User: The target is the tRNA-splicing endonuclease subunit Sen15 domain-containing protein from Neocallimastigaceae.

Target sequence: MEKNPMYSNVKEYCEKYPLKSYNIFQTYLDLCLVKKYEIKNFIDVKELKTIAFEVKNPKENENSIVIPMGINETWSIETLNKTFVELKDISSIIYAILSSDSSIVYYRVSKGMVPPSKLNNTI

Starting minibinder: SLRARLPLPEGGQPVAIDIELLDPSHRSRAREHARIVAAQLRKDAEDLPGSSRERAVAEIRRFVESVERLN

A model of the two together, with the target as the first chain:
Amino acid sequence: MEKNPMYSNVKEYCEKYPLKSYNIFQTYLDLCLVKKYEIKNFIDVKELKTIAFEVKNPKENENSIVIPMGINETWSIETLNKTFVELKDISSIIYAILSSDSSIVYYRVSKGMVPPSKLNNTI
Amino acid sequence: SLRARLPLPEGGQPVAIDIELLDPSHRSRAREHARIVAAQLRKDAEDLPGSSRERAVAEIRRFVESVERLN
């Protein structure tokens, strides 16, 4: 981790949340090197005790919020709701789930405010 | 795409959470993640009122089954 020159770009964030440092750094590398997203901002997510990345996907019009998570971290409806409250005007986030083999799986989690008729017709 | 829609246990107003697996290229890891997430969400769904709880459990099961079929 410290031998990679890209670590200096996230060192202060990894030091703020040492228990998440590997998750933060591995997600940063995947976003930059594999997904090739532009990192627009670093966001402190106090509810989850981690740093999220605001990224621009060149294929999308809106920026995305990517949150590094460990596979065994709590995924609860209460935690999701508190996270959306903390991030305010965000209706969608992306969890980057790091497993023990360092693979990352991405899940989009959105608050659904779609009218019931559309919900019944969409799969 | 793999989706689950879960009612939130929030004061008075049903709000759906839509969960979508964005990249299923890691099938065994996606399956492992889905089962862990589903277990936690099933536990939370026990606090929902009757029909909402049943719907949430059914949606969670459907989501896990869909991820398992990626094999």

Advisor: All structures and effects on binding here are computed by a structure prediction model, not measured.

User: What does Ala16Ser/Ile19Glu do to the binder?

Advisor: The modelled interface deteriorates, and no reliable pose emerges. Ala16 pairs its backbone with target Gly112, while Ile19 rests against target Trp75, Tyr107 and Val109. A charge probably suits that hydrophobic patch poorly, though neither change is tested alone.

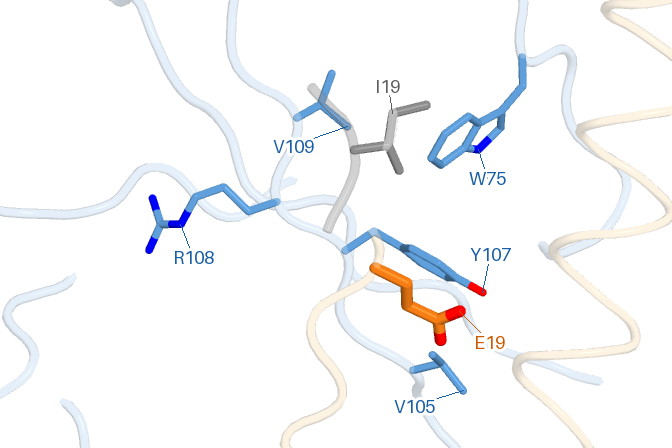
Ile19Glu overlaid on the earlier pose near target Trp75, Tyr107 and Val109, with the old side chain gray, the new orange and the target blue. Here and below, any dashes link polar atoms that lie close in one sampled model; the text follows the consensus of the predictions, so the two can differ.

User: And Phe63Lys?

Advisor: It is inferior by the score, with no dependable placement. Phe63, on the binder's second helix, touches target Tyr107, and lysine presumably cannot replace that aromatic packing.

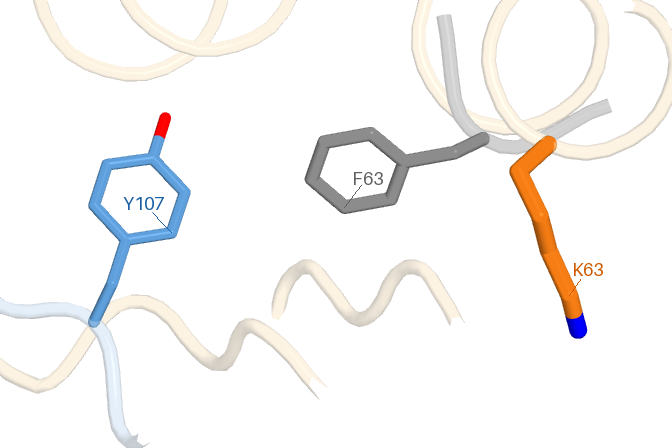
Phe63Lys overlaid on the earlier pose beside target Tyr107.

User: How about Glu20Lys/Ala30Lys?

Advisor: The pair is less likely to bind, by the model, and its pose is uncertain. Glu20 shares a backbone hydrogen bond with target Arg108, and Ala30 grazes target Val105 and Tyr107. Charge repulsion at 20 or crowding at 30 could be responsible.

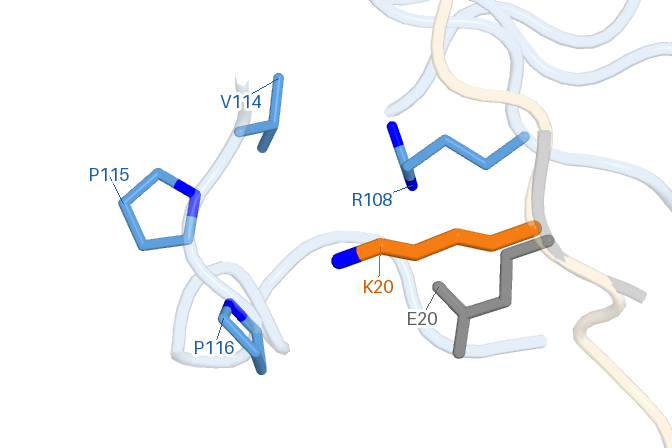
Glu20Lys with target Arg108, Val114 and Pro115.

User: What happens with Asp44Ser?

Advisor: The modelled interface improves greatly, making this the current lead. Like aspartate, this first-helix serine touches target Ser76 and hydrogen-bonds to the backbone of target Ile77. Binder Leu6 now reaches Ile77 too, while Glu32 leaves target Ile71. A small, neutral group may keep the bond at a lower cost in shed water.

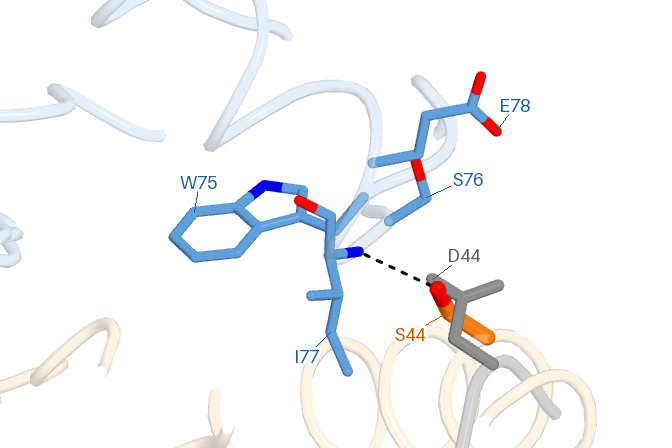
Asp44Ser with target Ser76, Ile77 and Glu78.

User: What about Asp18Ser?

Advisor: By the score it is inferior to the current lead. Both residues, on the binder's second strand, make the same backbone bond to target Ser110, so the contacts leave the drop unexplained.

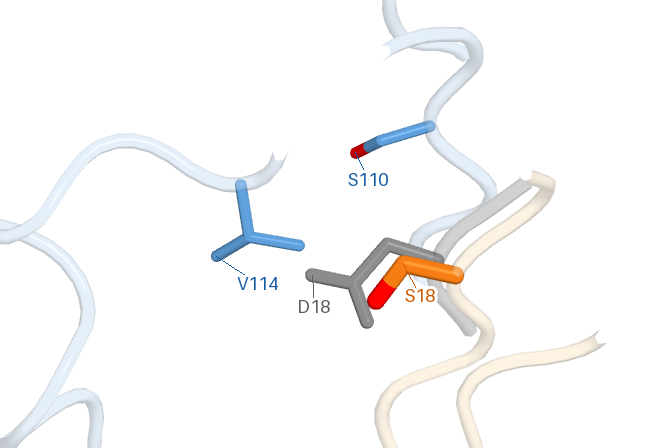
Asp18Ser with target Ser110 and Val114.

User: And Asp18Val?

Advisor: This is more likely to bind, by the model, and becomes the current lead. The bond to target Ser110 persists, and binder Arg29 gains packing against target Asp101. Since serine also removes the charge, valine's advantage probably lies in its branched shape, which favors strands.

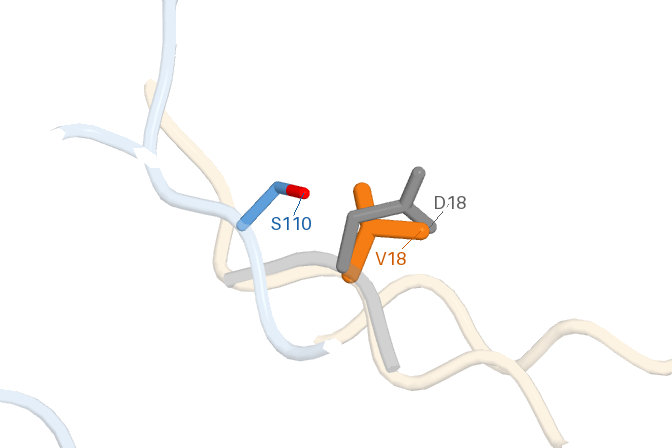
Asp18Val beside target Ser110.

User: How does Glu10Val fare?

Advisor: The modelled interface deteriorates sharply. Glu10, on the first strand, has no lasting target contact. Valine reaches target Asn81, but binder Leu6, Val15 and His33 lose their contacts with target Ile77, Lys111 and Ser99, respectively, which may outweigh the gain.

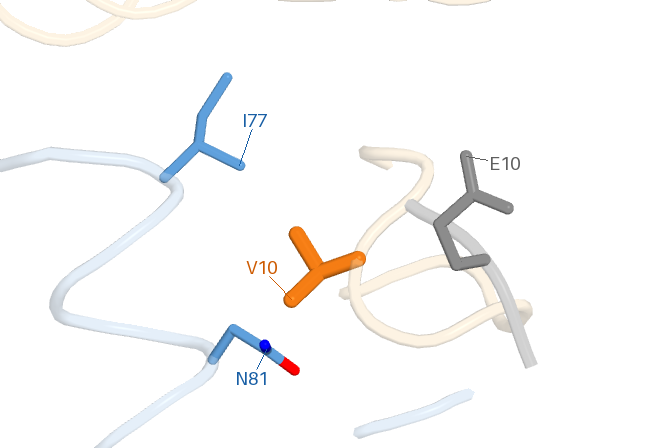
Glu10Val near target Ile77 and Asn81, with the old binder overlaid on the new pose.

User: What does Ile17Phe do?

Advisor: It is far inferior by the score. The second-strand isoleucine touches target Leu80, Asn81 and Lys111, and phenylalanine adds target Phe84 and Val109. However, binder Ile19 loses target Trp75 and Leu6 loses target Ile77, suggesting that the ring's bulk displaces neighboring packing.

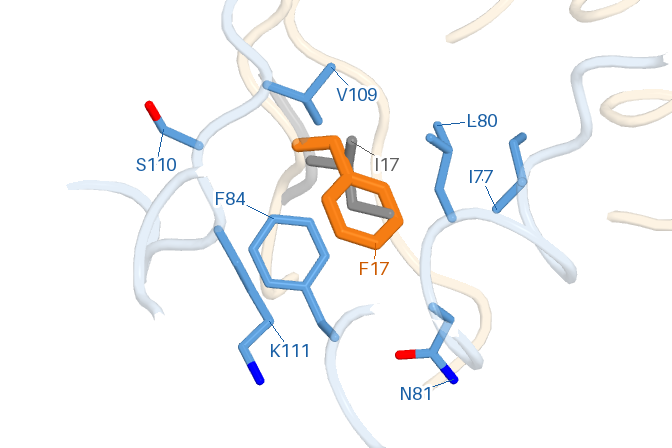
Ile17Phe among target Leu80, Asn81, Phe84 and Val109.

User: And His33Pro?

Advisor: The model rates it much less likely to bind. Proline keeps histidine's contacts with target Ile71 and Ile97 but drops Ser99 and Val105, and binder Arg29 loses its salt bridge to target Asp101. Lacking a backbone NH, proline probably distorts the first helix.

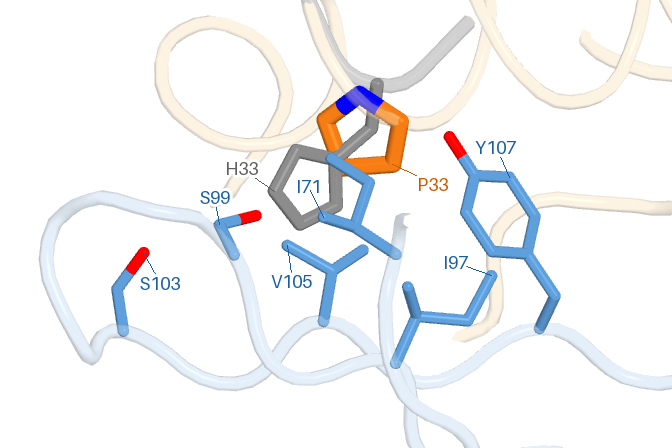
His33Pro with target Ile71, Ile97, Ser99 and Val105.

User: What comes of Leu21Lys?

Advisor: The modelled interface deteriorates badly. Leu21, on the second strand, lies against target Tyr107, whereas lysine finds no stable partner. The binder shifts and its Ile19 leaves target Trp75, so the leucine seems to be a hydrophobic anchor.

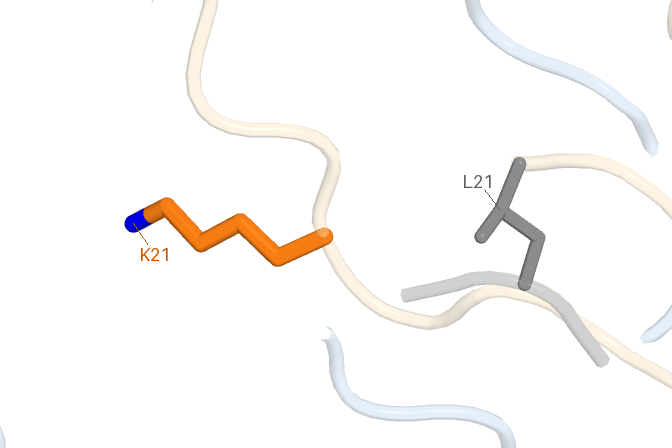
Leu21Lys, with the old binder overlaid on the new pose and no target residue near enough to draw.

User: What about His33Ser/Gln40Arg?

Advisor: The pair is superior by the score and becomes the current lead. Ser33 retains only Val105 of histidine's target partners but hydrogen-bonds to target Tyr107, as does the backbone of binder Ala34. Further along the helix, Gln40 bonds to the target backbone at Glu73 and Trp75; arginine instead bonds at Ile71, Asn72 and Glu73, still touching Trp75. Its long reach and multiple donors plausibly suit this loop, but the credit cannot be divided.

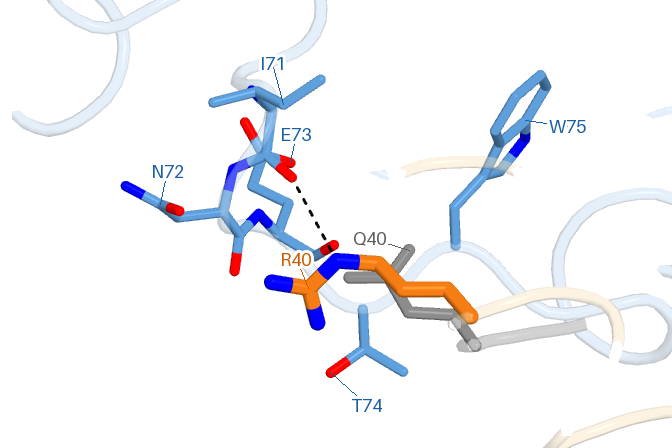
Gln40Arg along the target loop from Ile71 to Trp75.

User: How does Pro14Met do?

Advisor: It is level by the score, so the current lead stays. Methionine gives up proline's contact with target Met113 but keeps target Leu119 and the backbone bond to target Val114.

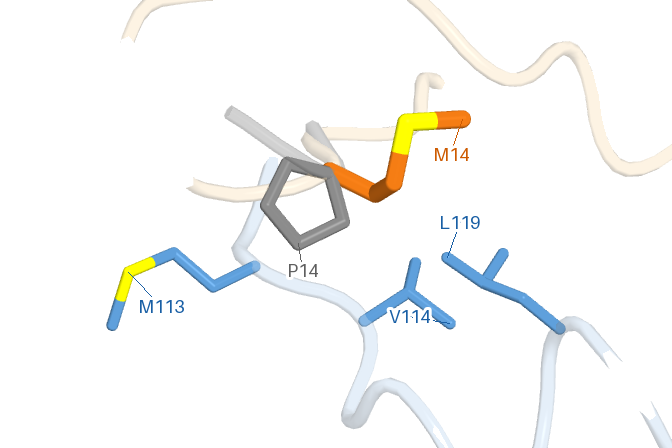
Pro14Met with target Met113, Val114 and Leu119.

User: And Pro14Trp/Arg29Gln?

Advisor: The modelled interface is about as good as before, and neither change is kept. Trp14 loses proline's contacts and merely brushes target Gly112. Gln29 still touches target Ser103 but forfeits the salt bridge to target Asp101. Those interactions appear dispensable here.

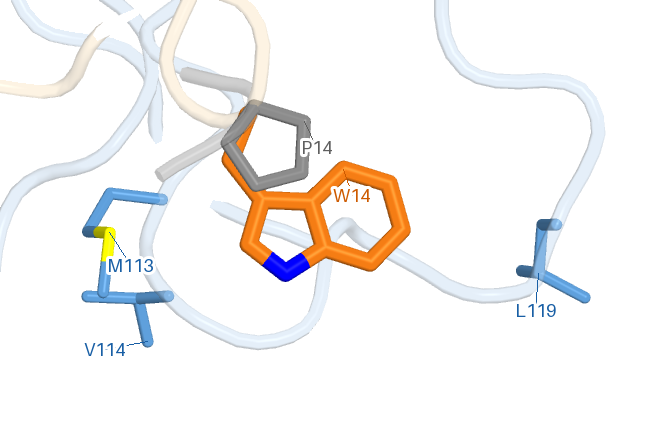
Pro14Trp near target Met113, Val114 and Leu119.

User: What happens with Leu8Phe/Ser52Phe?

Advisor: The modelled interface improves, and this is now the current lead. Leu8, on the first strand, only skims the target, whereas phenylalanine settles against target Ile77 and Asn81. Binder Ile19 also gains packing on target Trp75 and Tyr107. Position 52, on the second helix, has no consistent target contact either way, so Phe8 is the likelier contributor, though it is not isolated.

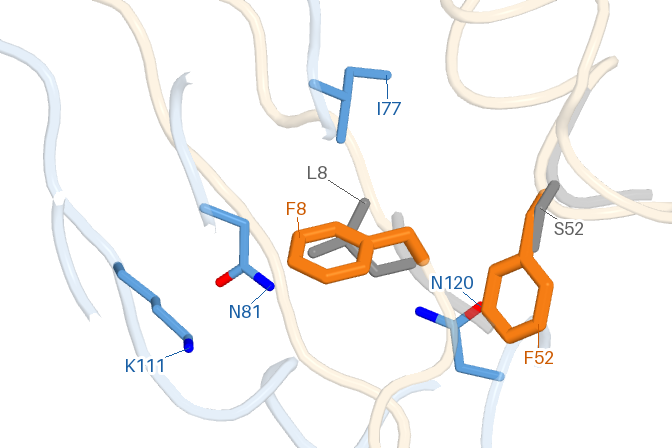
Leu8Phe/Ser52Phe with target Ile77, Asn81, Lys111 and Asn120.

User: How about Phe8Tyr/Pro14Ile?

Advisor: This is far less likely to bind, by the model, and yields no trustworthy pose. In the current lead, Phe8 touches target Ile77 and Asn81, and Pro14 pairs with target Val114. Earlier rounds tolerate replacing Pro14, which casts suspicion on tyrosine's hydroxyl without clearing the isoleucine.

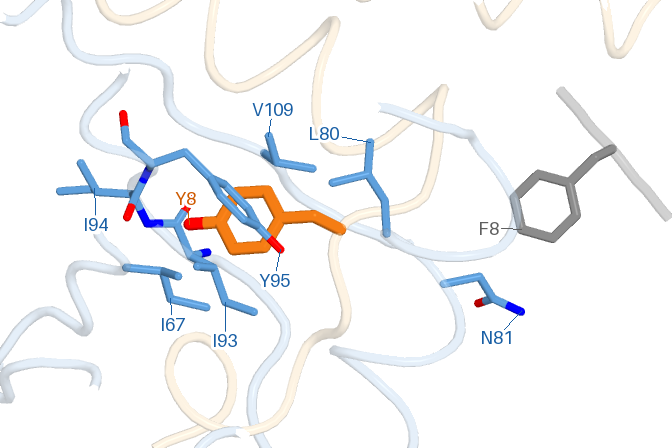
Phe8Tyr overlaid on the earlier pose near target Leu80, Asn81 and Tyr95.

User: What does Asp23Gln/Ala30Arg do?

Advisor: The result is inferior by the score. In a binder loop, Gln23 loses aspartate's faint contact with target Lys35 and Tyr106. Arg30, like alanine, scarcely meets the target, and binder Val37 loses target Tyr107. Both pairs placing a long, positive residue at 30 fare worse, but neither isolates it.

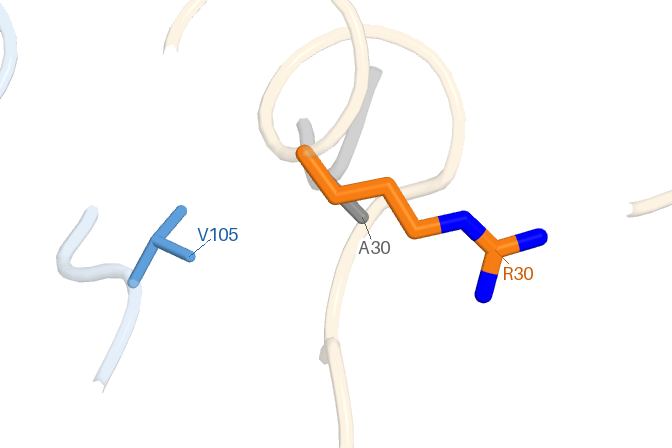
Ala30Arg beside target Val105.

User: And Arg5Met/Leu6Ile?

Advisor: By the model it is about equally likely to bind, so the current lead stands. On the first strand, Met5 trades arginine's glancing contacts with target Met113 and Pro115 for packing on target Lys118. Ile6 touches target Ile77 just as leucine does.

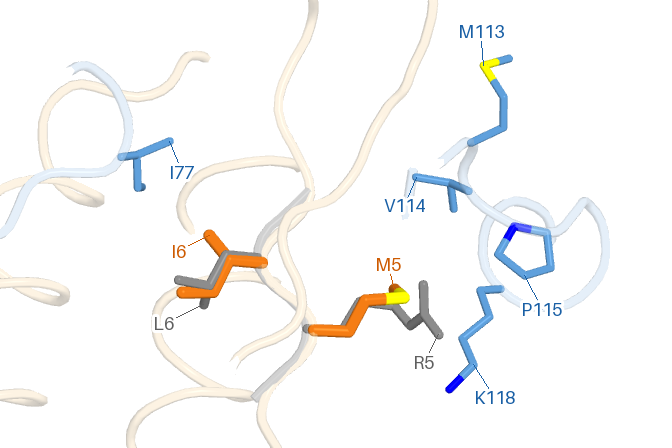
Arg5Met/Leu6Ile with target Ile77, Met113, Pro115 and Lys118.

User: Which design is best overall?

Advisor: The one carrying Leu8Phe/Asp18Val/His33Ser/Gln40Arg/Asp44Ser/Ser52Phe. It is far superior to the start by the score, and its interface is predicted with confidence.

Final sequence: SLRARLPFPEGGQPVAIVIELLDPSHRSRARESARIVAARLRKSAEDLPGSFRERAVAEIRRFVESVERLN

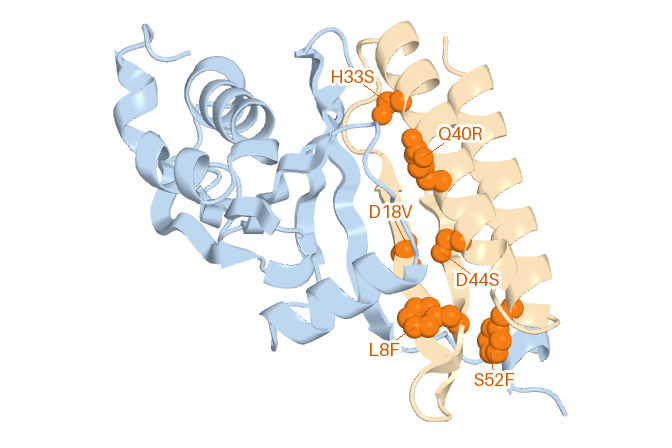
The final complex, with the target pale blue, the binder pale orange and the changed side chains as orange spheres.

User: What does this target want from a binder?

Advisor: The predictions favor backbone pairing from binder positions 14, 16, 18, 20 and 22 to target Val114, Gly112, Ser110, Arg108 and Tyr106, with strand-friendly valine at 18. They also favor hydrophobic cover: Ile19, Leu21, Val37 and Leu41 over the target's Trp75 and Tyr107 patch, Ile17 against target Leu80, and Leu6, Phe8 and Leu48 around target Ile77.

On the binder's first helix, small, neutral serine at 44 has the clearest support, bonding to the target backbone at Ile77. Ser33, bonding to target Tyr107, and Arg40, reaching the target loop at Asn72, are favored as a pair. Positions 5, 14 and 29 look more forgiving.

The predictions argue against lysine at binder positions 21 and 63, phenylalanine at 17, proline at 33, valine at 10 and serine at 18. Glutamate at 19, tyrosine at 8 and positive residues at 20 or 30 are suspect only from paired changes. Extra contacts at one position are a poor guide when neighboring packing is lost.